The target is a SnoaL-like protein from Actinomycetes: MNCLHRLMVSHHDHLADWLSEGKPGSFQAFLDAHDPDFSLVTVPGELLDLAALRSGLSRGGGSRPGLRIRISDMTHLIPGVCQFREQHEVDNRVVDMRIVTAVVRDGRVLGLQETARPVAED

The starting nanobody, with residues numbered sequentially along each chain: EVQLVESGGGLVQAGGSLGLSCSASGLDISDYANGWYRQAPGKQREFVARITRDGSINYADTVKGRFTISRDNAKNTVYLQMNSLKPEDTAVYYCSSDFANIVDYWGQGTLVTVSS

Structure prediction before any mutation:
Amino acid sequence: MNCLHRLMVSHHDHLADWLSEGKPGSFQAFLDAHDPDFSLVTVPGELLDLAALRSGLSRGGGSRPGLRIRISDMTHLIPGVCQFREQHEVDNRVVDMRIVTAVVRDGRVLGLQETARPVAED
Amino acid sequence: EVQLVESGGGLVQAGGSLGLSCSASGLDISDYANGWYRQAPGKQREFVARITRDGSINYADTVKGRFTISRDNAKNTVYLQMNSLKPEDTAVYYCSSDFANIVDYWGQGTLVTVSS
């Protein structure tokens, strides 16, 4: 149960380290955490595979200074499937909030589906 | 270094047309969702139009039927054709490139003034 949580936290920490500080080892670790058949359903409903994820993020190192990504409120639906809140912060200001369903296979992220949530106004 | 540079802004009479361009360097626009936003003096920036990586297009209700977003991947350029312009379309127009709401890039903006 906690291995899904650690995988999601590690996966998002590697991404945040790449985007905030441009650590090449973090980008490779982020990419390595994905199943070869990975797919992402983006908020607008676009399907992205691992190759698209690599090419779209490869020039993003250091592009989000001060970015942190926090994972919270994880619910385990069935083995290998969880849902959680994903909060993006820049300099302690919340700039993005998502609810994410994740599918994990063989210790790697196979699928992500993301829905945007308005940054808290109420 | 990623740069988005808008051009084509200017003064135009109500009922007229204007075409905006956004030239990108340091990224391949075909990997991104590309969009246009605008900000009138004293107002919040608002969504105008978006084209996703796979070509799906959305418009703000206030511009539907009058504005057309397009892109030319070979020229690495995004366009906004604005027809039937109204004084309320007066704003600074910004282009953007977004990947999965994870990374976004913005231009400096180009001013469009629509006279009555």
């Amino acid at each position: 149960m906690n291995c899904l949580h650690r995988l999601m936290v590690s996966h998002h920490d590697h991404l945040a380290d790449w985007l905030s500080e441009g650590k090449p080892g973090s980008f490779q670790a982020f990419l390595d955490a994905h199943d070869p058949d990975f797919s992402l359903v983006t908020v607008p409903g676009e399907l992205l595979d691992l190759a698209a994820l690599r090419s779209g993020l490869s020039r993003g190192g250091g592009s989000r200074p001060g970015l942190r990504i926090r994972i919270s409120d994880m619910t385990h639906l069935i083995p290998g499937v969880c849902q959680f809140r994903e909060q993006h912060e820049v300099d302690n200001r919340v700039v993005d909030m998502r609810i994410v369903t994740a599918v994990v296979r063989d210790g790697r992220v196979l699928g992500l589906q993301e829905t945007a949530r308005p940054v808290a106004e109420d | 270094e990623v740069q988005l540079v808008e051009s084509g802004g200017g003064l135009v009479q109500a009922g007229g047309s204007l075409g905006l361009s956004c030239s990108a360097s340091g990224l391949d626009i075909s990997d991104y969702a590309n969009g246009w936003y605008r900000q009138a003096p004293g107002k919040q920036r608002e969504f105008v139009a978006r084209i996703t990586r796979d070509g799906s297009i959305n418009y703000a209700d206030t511009v539907k039927g009058r504005f057309t977003i397009s892109r030319d991947n070979a020229k690495n350029t995004v366009y906004l054709q604005m027809n039937s312009l109204k004084p309320e379309d007066t704003a600074v127009y910004y282009c953007s490139s977004d990947f999965a709401n994870i990374v976004d890039y913005w231009g400096q903006g180009t001013l469009v003034t629509v006279s009555s």

All structures and effects on binding described here are computed, not measured.

The predicted outcome for F99->Y/I102->L, with the starting design as the incumbent, is a large loss. In CDR3, F99 packs against target L48, A52, L53, G56 and L57, while I102 meets target L15 and L57. The mutant has no reliable pose. Tyrosine's hydroxyl may suit this nonpolar patch poorly, but the swaps cannot be separated.

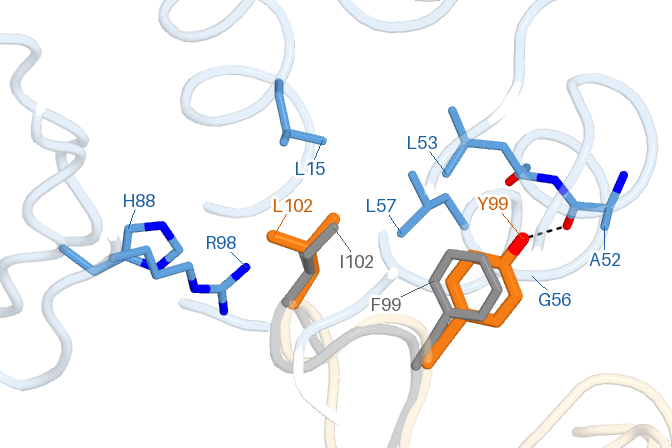
F99->Y/I102->L near target L15, L53 and L57, with old side chains gray, new ones orange and target residues blue. In every panel, a dashed line is a polar contact in that particular model; the description keeps to bonds found in a majority of the models.

With D31->N/Y32->H/F99->Y, affinity will probably fall sharply. In the incumbent's CDR1, D31 hydrogen-bonds to target S55 and Y32 to the backbone of target G56. Histidine may be too short to replace Y32, although the recurring tyrosine at 99 is also suspect. No dependable placement emerges.

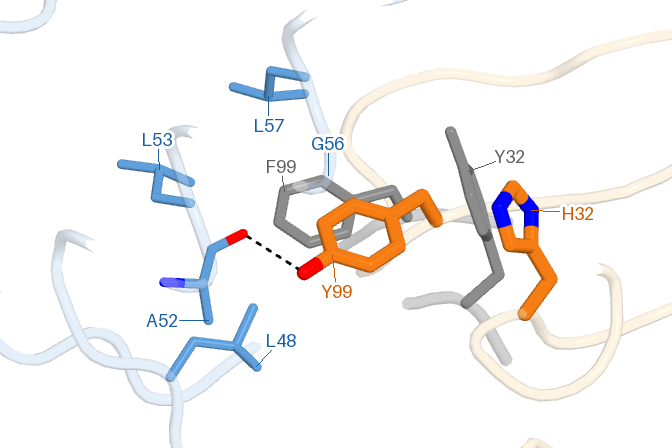
Y32->H and F99->Y beside target L53, G56 and L57.

The thing to know about T52->N/F99->Y/N101->L/V103->I is that it greatly weakens the predicted interaction. Binder T52 and V103 only graze the target, and N101 makes a backbone hydrogen bond to target R98. The pose is again uncertain, and the shared F99->Y is the simplest inferred cause.

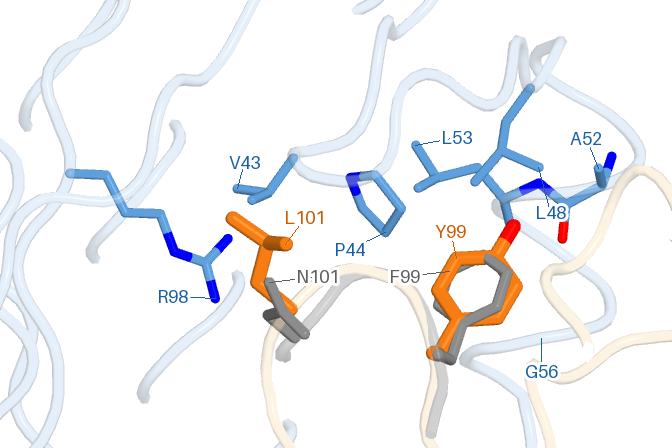
F99->Y and N101->L near target L48 and R98, overlaid on the earlier design's pose.

Carrying D31->Y/Y32->F/R53->W/N101->W, the binder is predicted to underperform the incumbent. Phenylalanine lacks the hydroxyl of Y32, and tryptophan cannot reproduce the salt bridge from R53, in CDR2, to target E46. Lost polar contacts or added bulk could explain why no clear pose forms.

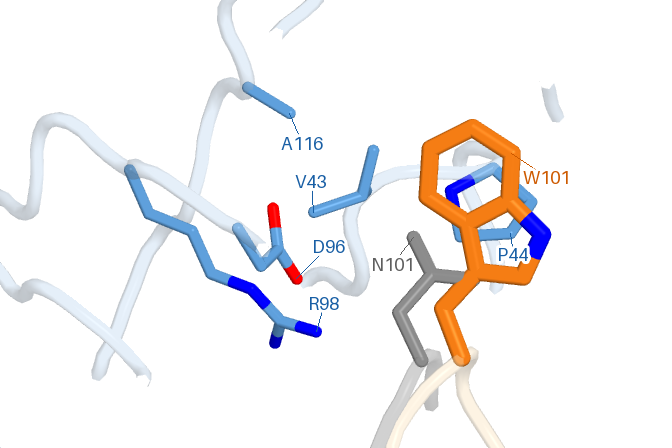
N101->W near target V43, D96 and R98.

The computed outcome for G26->R/N101->R/I102->L/V103->N is a wash, so the incumbent stays. Binder R101 gains a salt bridge to target D96 and packing on V43, but its positive charge lies near target R98, perhaps cancelling the benefit. Binder R26 keeps the backbone bond to target R59. L102 preserves isoleucine's contacts, which shifts suspicion for the first mutant toward Y99.

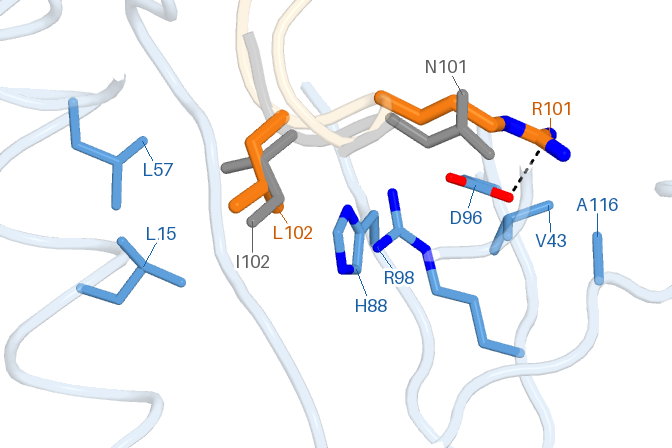
N101->R and I102->L among target L15, L57, D96 and R98.

In the event of T52->V/R53->K/Y105->D, affinity will probably decrease. Binder R53 both pairs with target E46 and lies against L48; lysine keeps its charge but lacks its broad, flat tip. Aspartate also replaces the Y105 ring that brushes the target's R59 loop. Without a trustworthy pose, the cause remains open.

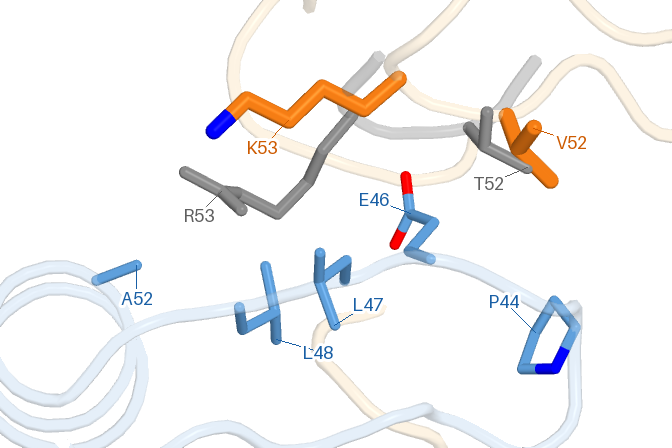
T52->V and R53->K near target E46 and L48.

R53->S/F99->I/A100->L/Y105->F weakens the modelled interaction and leaves the binder without a settled position. Serine gives up the salt bridge to target E46, and isoleucine offers the target's leucines less surface than F99 does. Either could mask whatever the other swaps contribute.

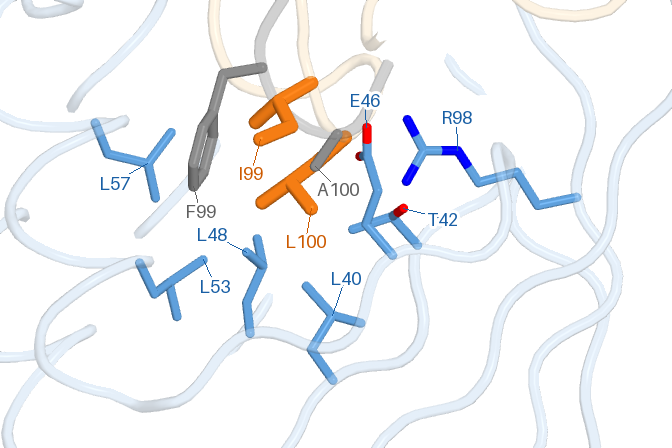
F99->I and A100->L near target L40, T42, L48 and L53.

With I102->L/D104->E, the binder is expected to perform like the incumbent, which is retained. Binder L102 adds target L19 to its hydrophobic neighbours, and position 104 makes no lasting contact as either acid. Elsewhere, binder V103 settles against target G60 while D54 loses its backbone bond to target E46, an apparently even trade.

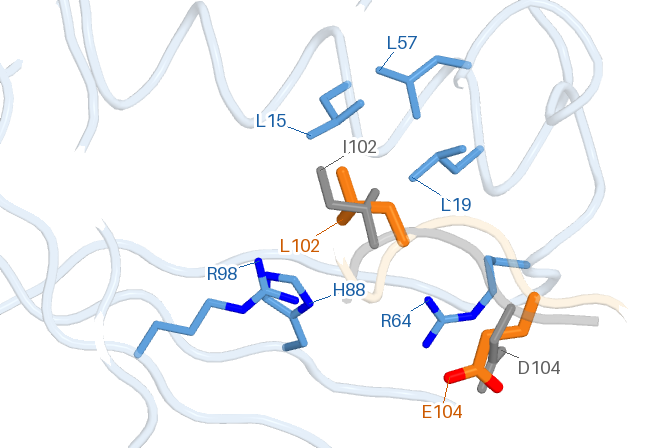
I102->L and D104->E, with target L15, L19, L57 and R64.

Against the incumbent, R53->K/F99->Y/N101->G/Y105->F is a large predicted loss, with no credible pose. Glycine may loosen CDR3, and lysine may fit target E46 less well. Still, every mutant carrying Y99 has fared very badly, which suggests that the patch around target L53 resists a hydroxyl.

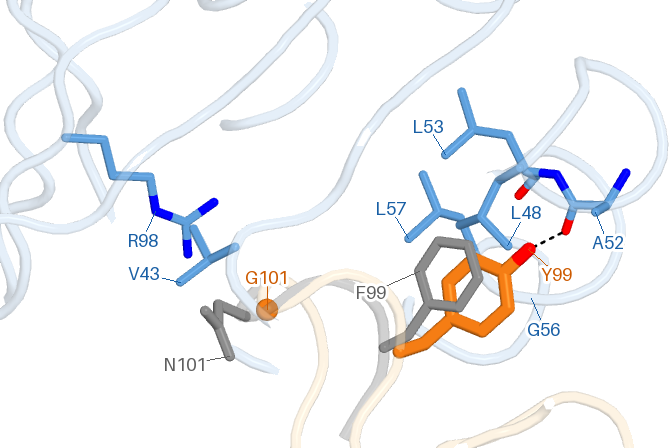
F99->Y and N101->G near target L48, L53 and R98.

Given G26->L/A100->L/I102->L, affinity will probably increase, and this mutant becomes the incumbent. Binder L100 keeps alanine's backbone bond to target R98 and reaches L40 and T42 on a target strand. Binder L102 now packs against target L19 and H88, while L26 simply keeps the backbone bond to R59. Binder N101 trades its bond to target R98 for one to D96, and V103 meets target G60. The new packing at 100 is a plausible source of the gain, though it is not tested alone.

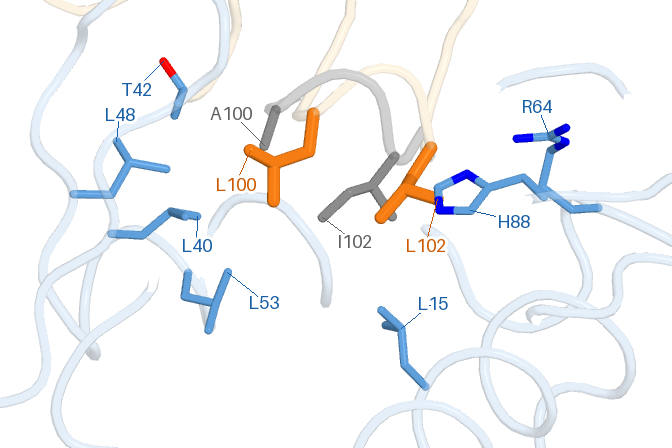
A100->L and I102->L among target L40, T42 and H88.

The thing to know about L26->Q/R53->D/F99->Q/L102->F is that it severely weakens predicted binding. Aspartate at 53 would face target E46 with the same charge, glutamine at 99 brings a polar group to the leucine patch, and phenylalanine may crowd the space by target L19 and H88. No firm pose is available to distinguish these explanations.

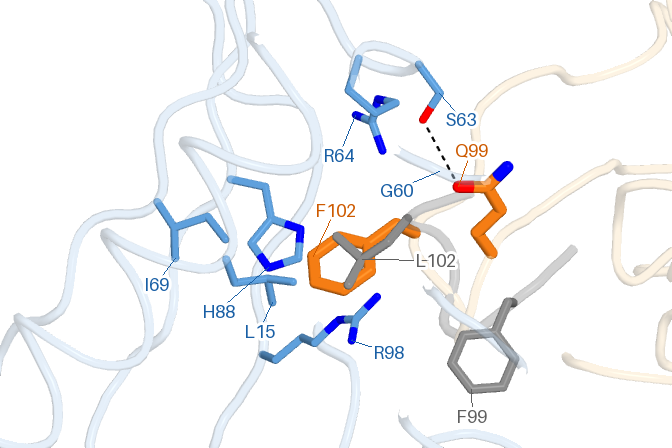
F99->Q and L102->F, with target L15, R64 and H88.

Bearing L26->D/D31->E/Y32->L/L100->I, the binder is computed to underperform the incumbent. Binder I100 retains leucine's contacts, but D26 and L32 lose the hydrogen bonds to target R59 and G56. The binder's R53 salt bridge to E46 and N101 bond to D96 also disappear. Loosening CDR1 may thus disturb the wider interface.

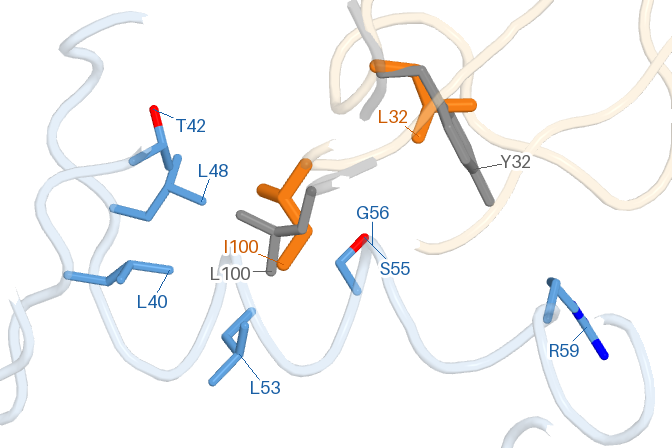
Y32->L and L100->I near target G56, L40 and T42.

The predicted outcome for L26->G/D54->R/N58->E/D104->E is a gain, and all these swaps carry forward. In CDR2, D54 holds a negative charge close to target E46; arginine turns that repulsion into a salt bridge and hydrogen-bonds to the backbone of target L47. This is the likeliest explanation, since binder E58 and E104 make no persistent contact and the restored G26 still bonds to target R59. Meanwhile, binder N101 gains a backbone bond to target R64, and R53 loses its packing on target L48.

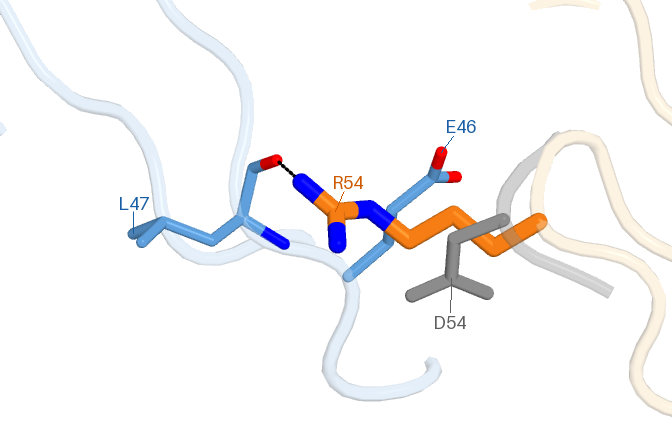
D54->R beside target E46 and L47.

With Y32->E/L102->I, affinity will probably drop steeply. The incumbent's Y32 donates a hydrogen bond to the backbone of target G56, which a charged glutamate cannot do, and L102 rests on target L19, L57 and H88. The mutant's placement is unresolved. Because isoleucine served at 102 in the starting design, Y32->E is the stronger suspect.

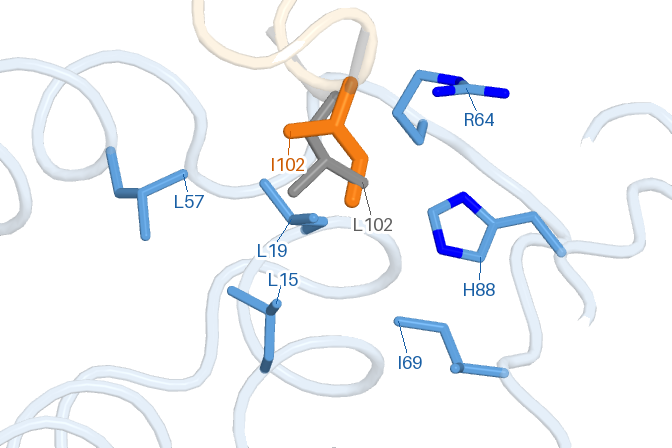
L102->I among target L19, L57 and H88.

I29->S/D98->N strengthens the modelled interaction and gives a new incumbent. Neither binder position, in CDR1 and CDR3 respectively, touches the target steadily before or after. Binder Y32 gains packing on target G56, while N101 loses its bond to target D96. The contacts do not clearly explain the gain; altered loop shape is one possibility.

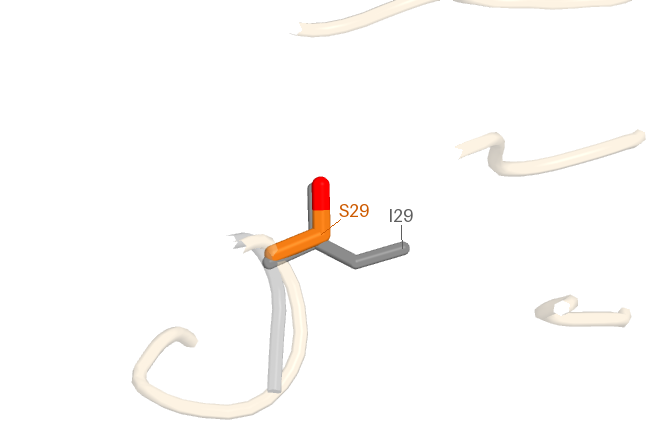
I29->S, with no target residue close enough to draw.

With D28->T/T52->S, the binder is expected to match the incumbent, and the swaps are not kept. These CDR1 and CDR2 positions have no stable target contact in either design, so removing a charge and a methyl group seems to matter little.

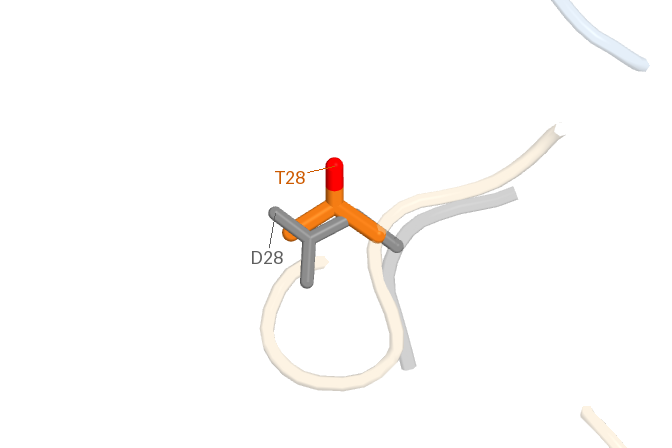
D28->T, with no target residue near enough to show.

The computed outcome for D28->T/T52->S/I57->T is also a wash, leaving the incumbent in place. The added swap makes binder position 57, in CDR2, smaller and more polar, but neither side chain there engages the target consistently.

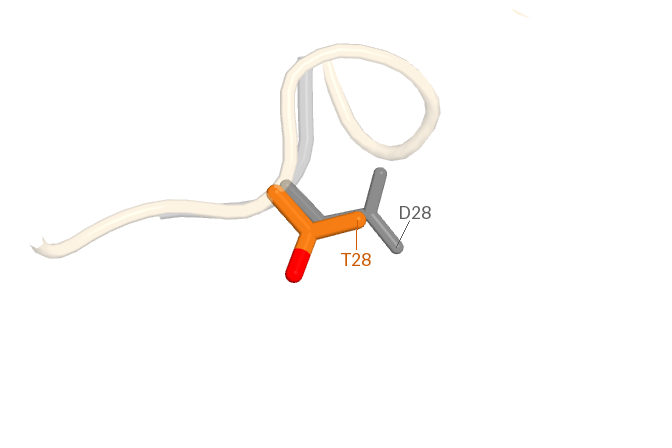
D28->T, with no target residue within drawing range.

In the event of F99->Q/V103->Y, affinity will probably decrease greatly. Glutamine removes the ring that covers target L48, L53, G56 and L57. Tyrosine may be too large where binder V103 fits against target L57 and G60. No convincing pose results, and either swap could be responsible.

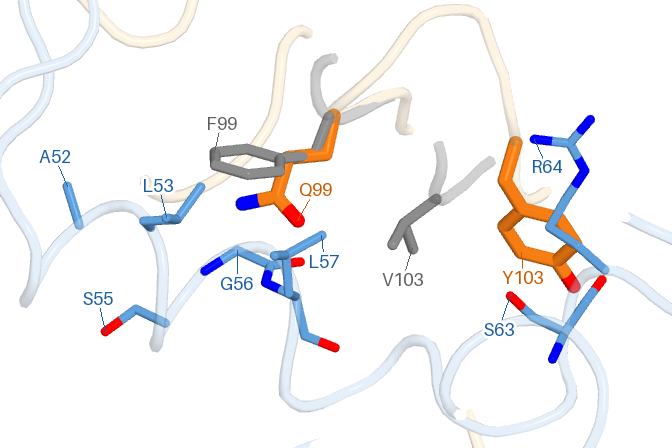
F99->Q and V103->Y near target L53, G56 and L57, overlaid on the earlier design's pose.

The best design overall carries I29->S/D54->R/N58->E/D98->N/A100->L/I102->L/D104->E. It is predicted to bind far better than the start, with moderate confidence in its interface: EVQLVESGGGLVQAGGSLGLSCSASGLDSSDYANGWYRQAPGKQREFVARITRRGSIEYADTVKGRFTISRDNAKNTVYLQMNSLKPEDTAVYYCSSNFLNLVEYWGQGTLVTVSS

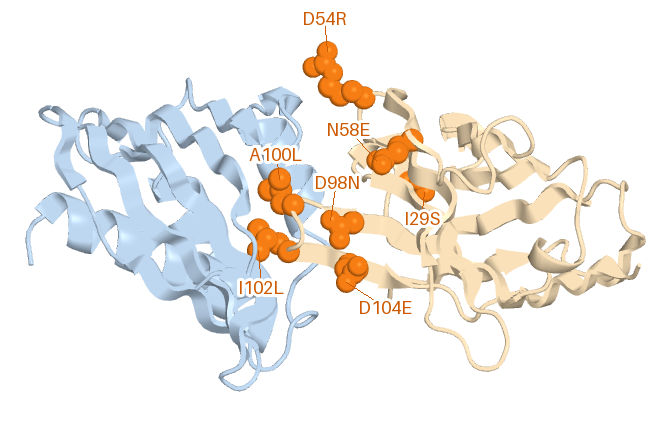
The whole final complex, with the target pale blue, the binder pale orange and side chains that differ from the start as orange spheres.

The predictions favor a hydrophobic CDR3 against this target. Binder F99 covers target L48, L53, G56 and L57; L100 reaches L40, T42 and L48; L102 meets L19, L57 and H88; and the compact V103 sits against L57 and G60. Backbone hydrogen bonds from binder positions 100 to 102 secure this loop to target R98 and R64.

Around that core, they favor arginines at binder positions 53 and 54 facing target E46, although only R53 retains a salt bridge in the final model. They also favor tyrosine at 32, which bonds to and packs on target G56. Binder position 26 bonds through its backbone to target R59, so glycine suffices.

The changes to avoid, judging from mutants with several swaps each, are replacing F99, especially with tyrosine or glutamine, giving up Y32 or R53, placing acids opposite target E46, and crowding positions 102 and 103 with aromatic rings.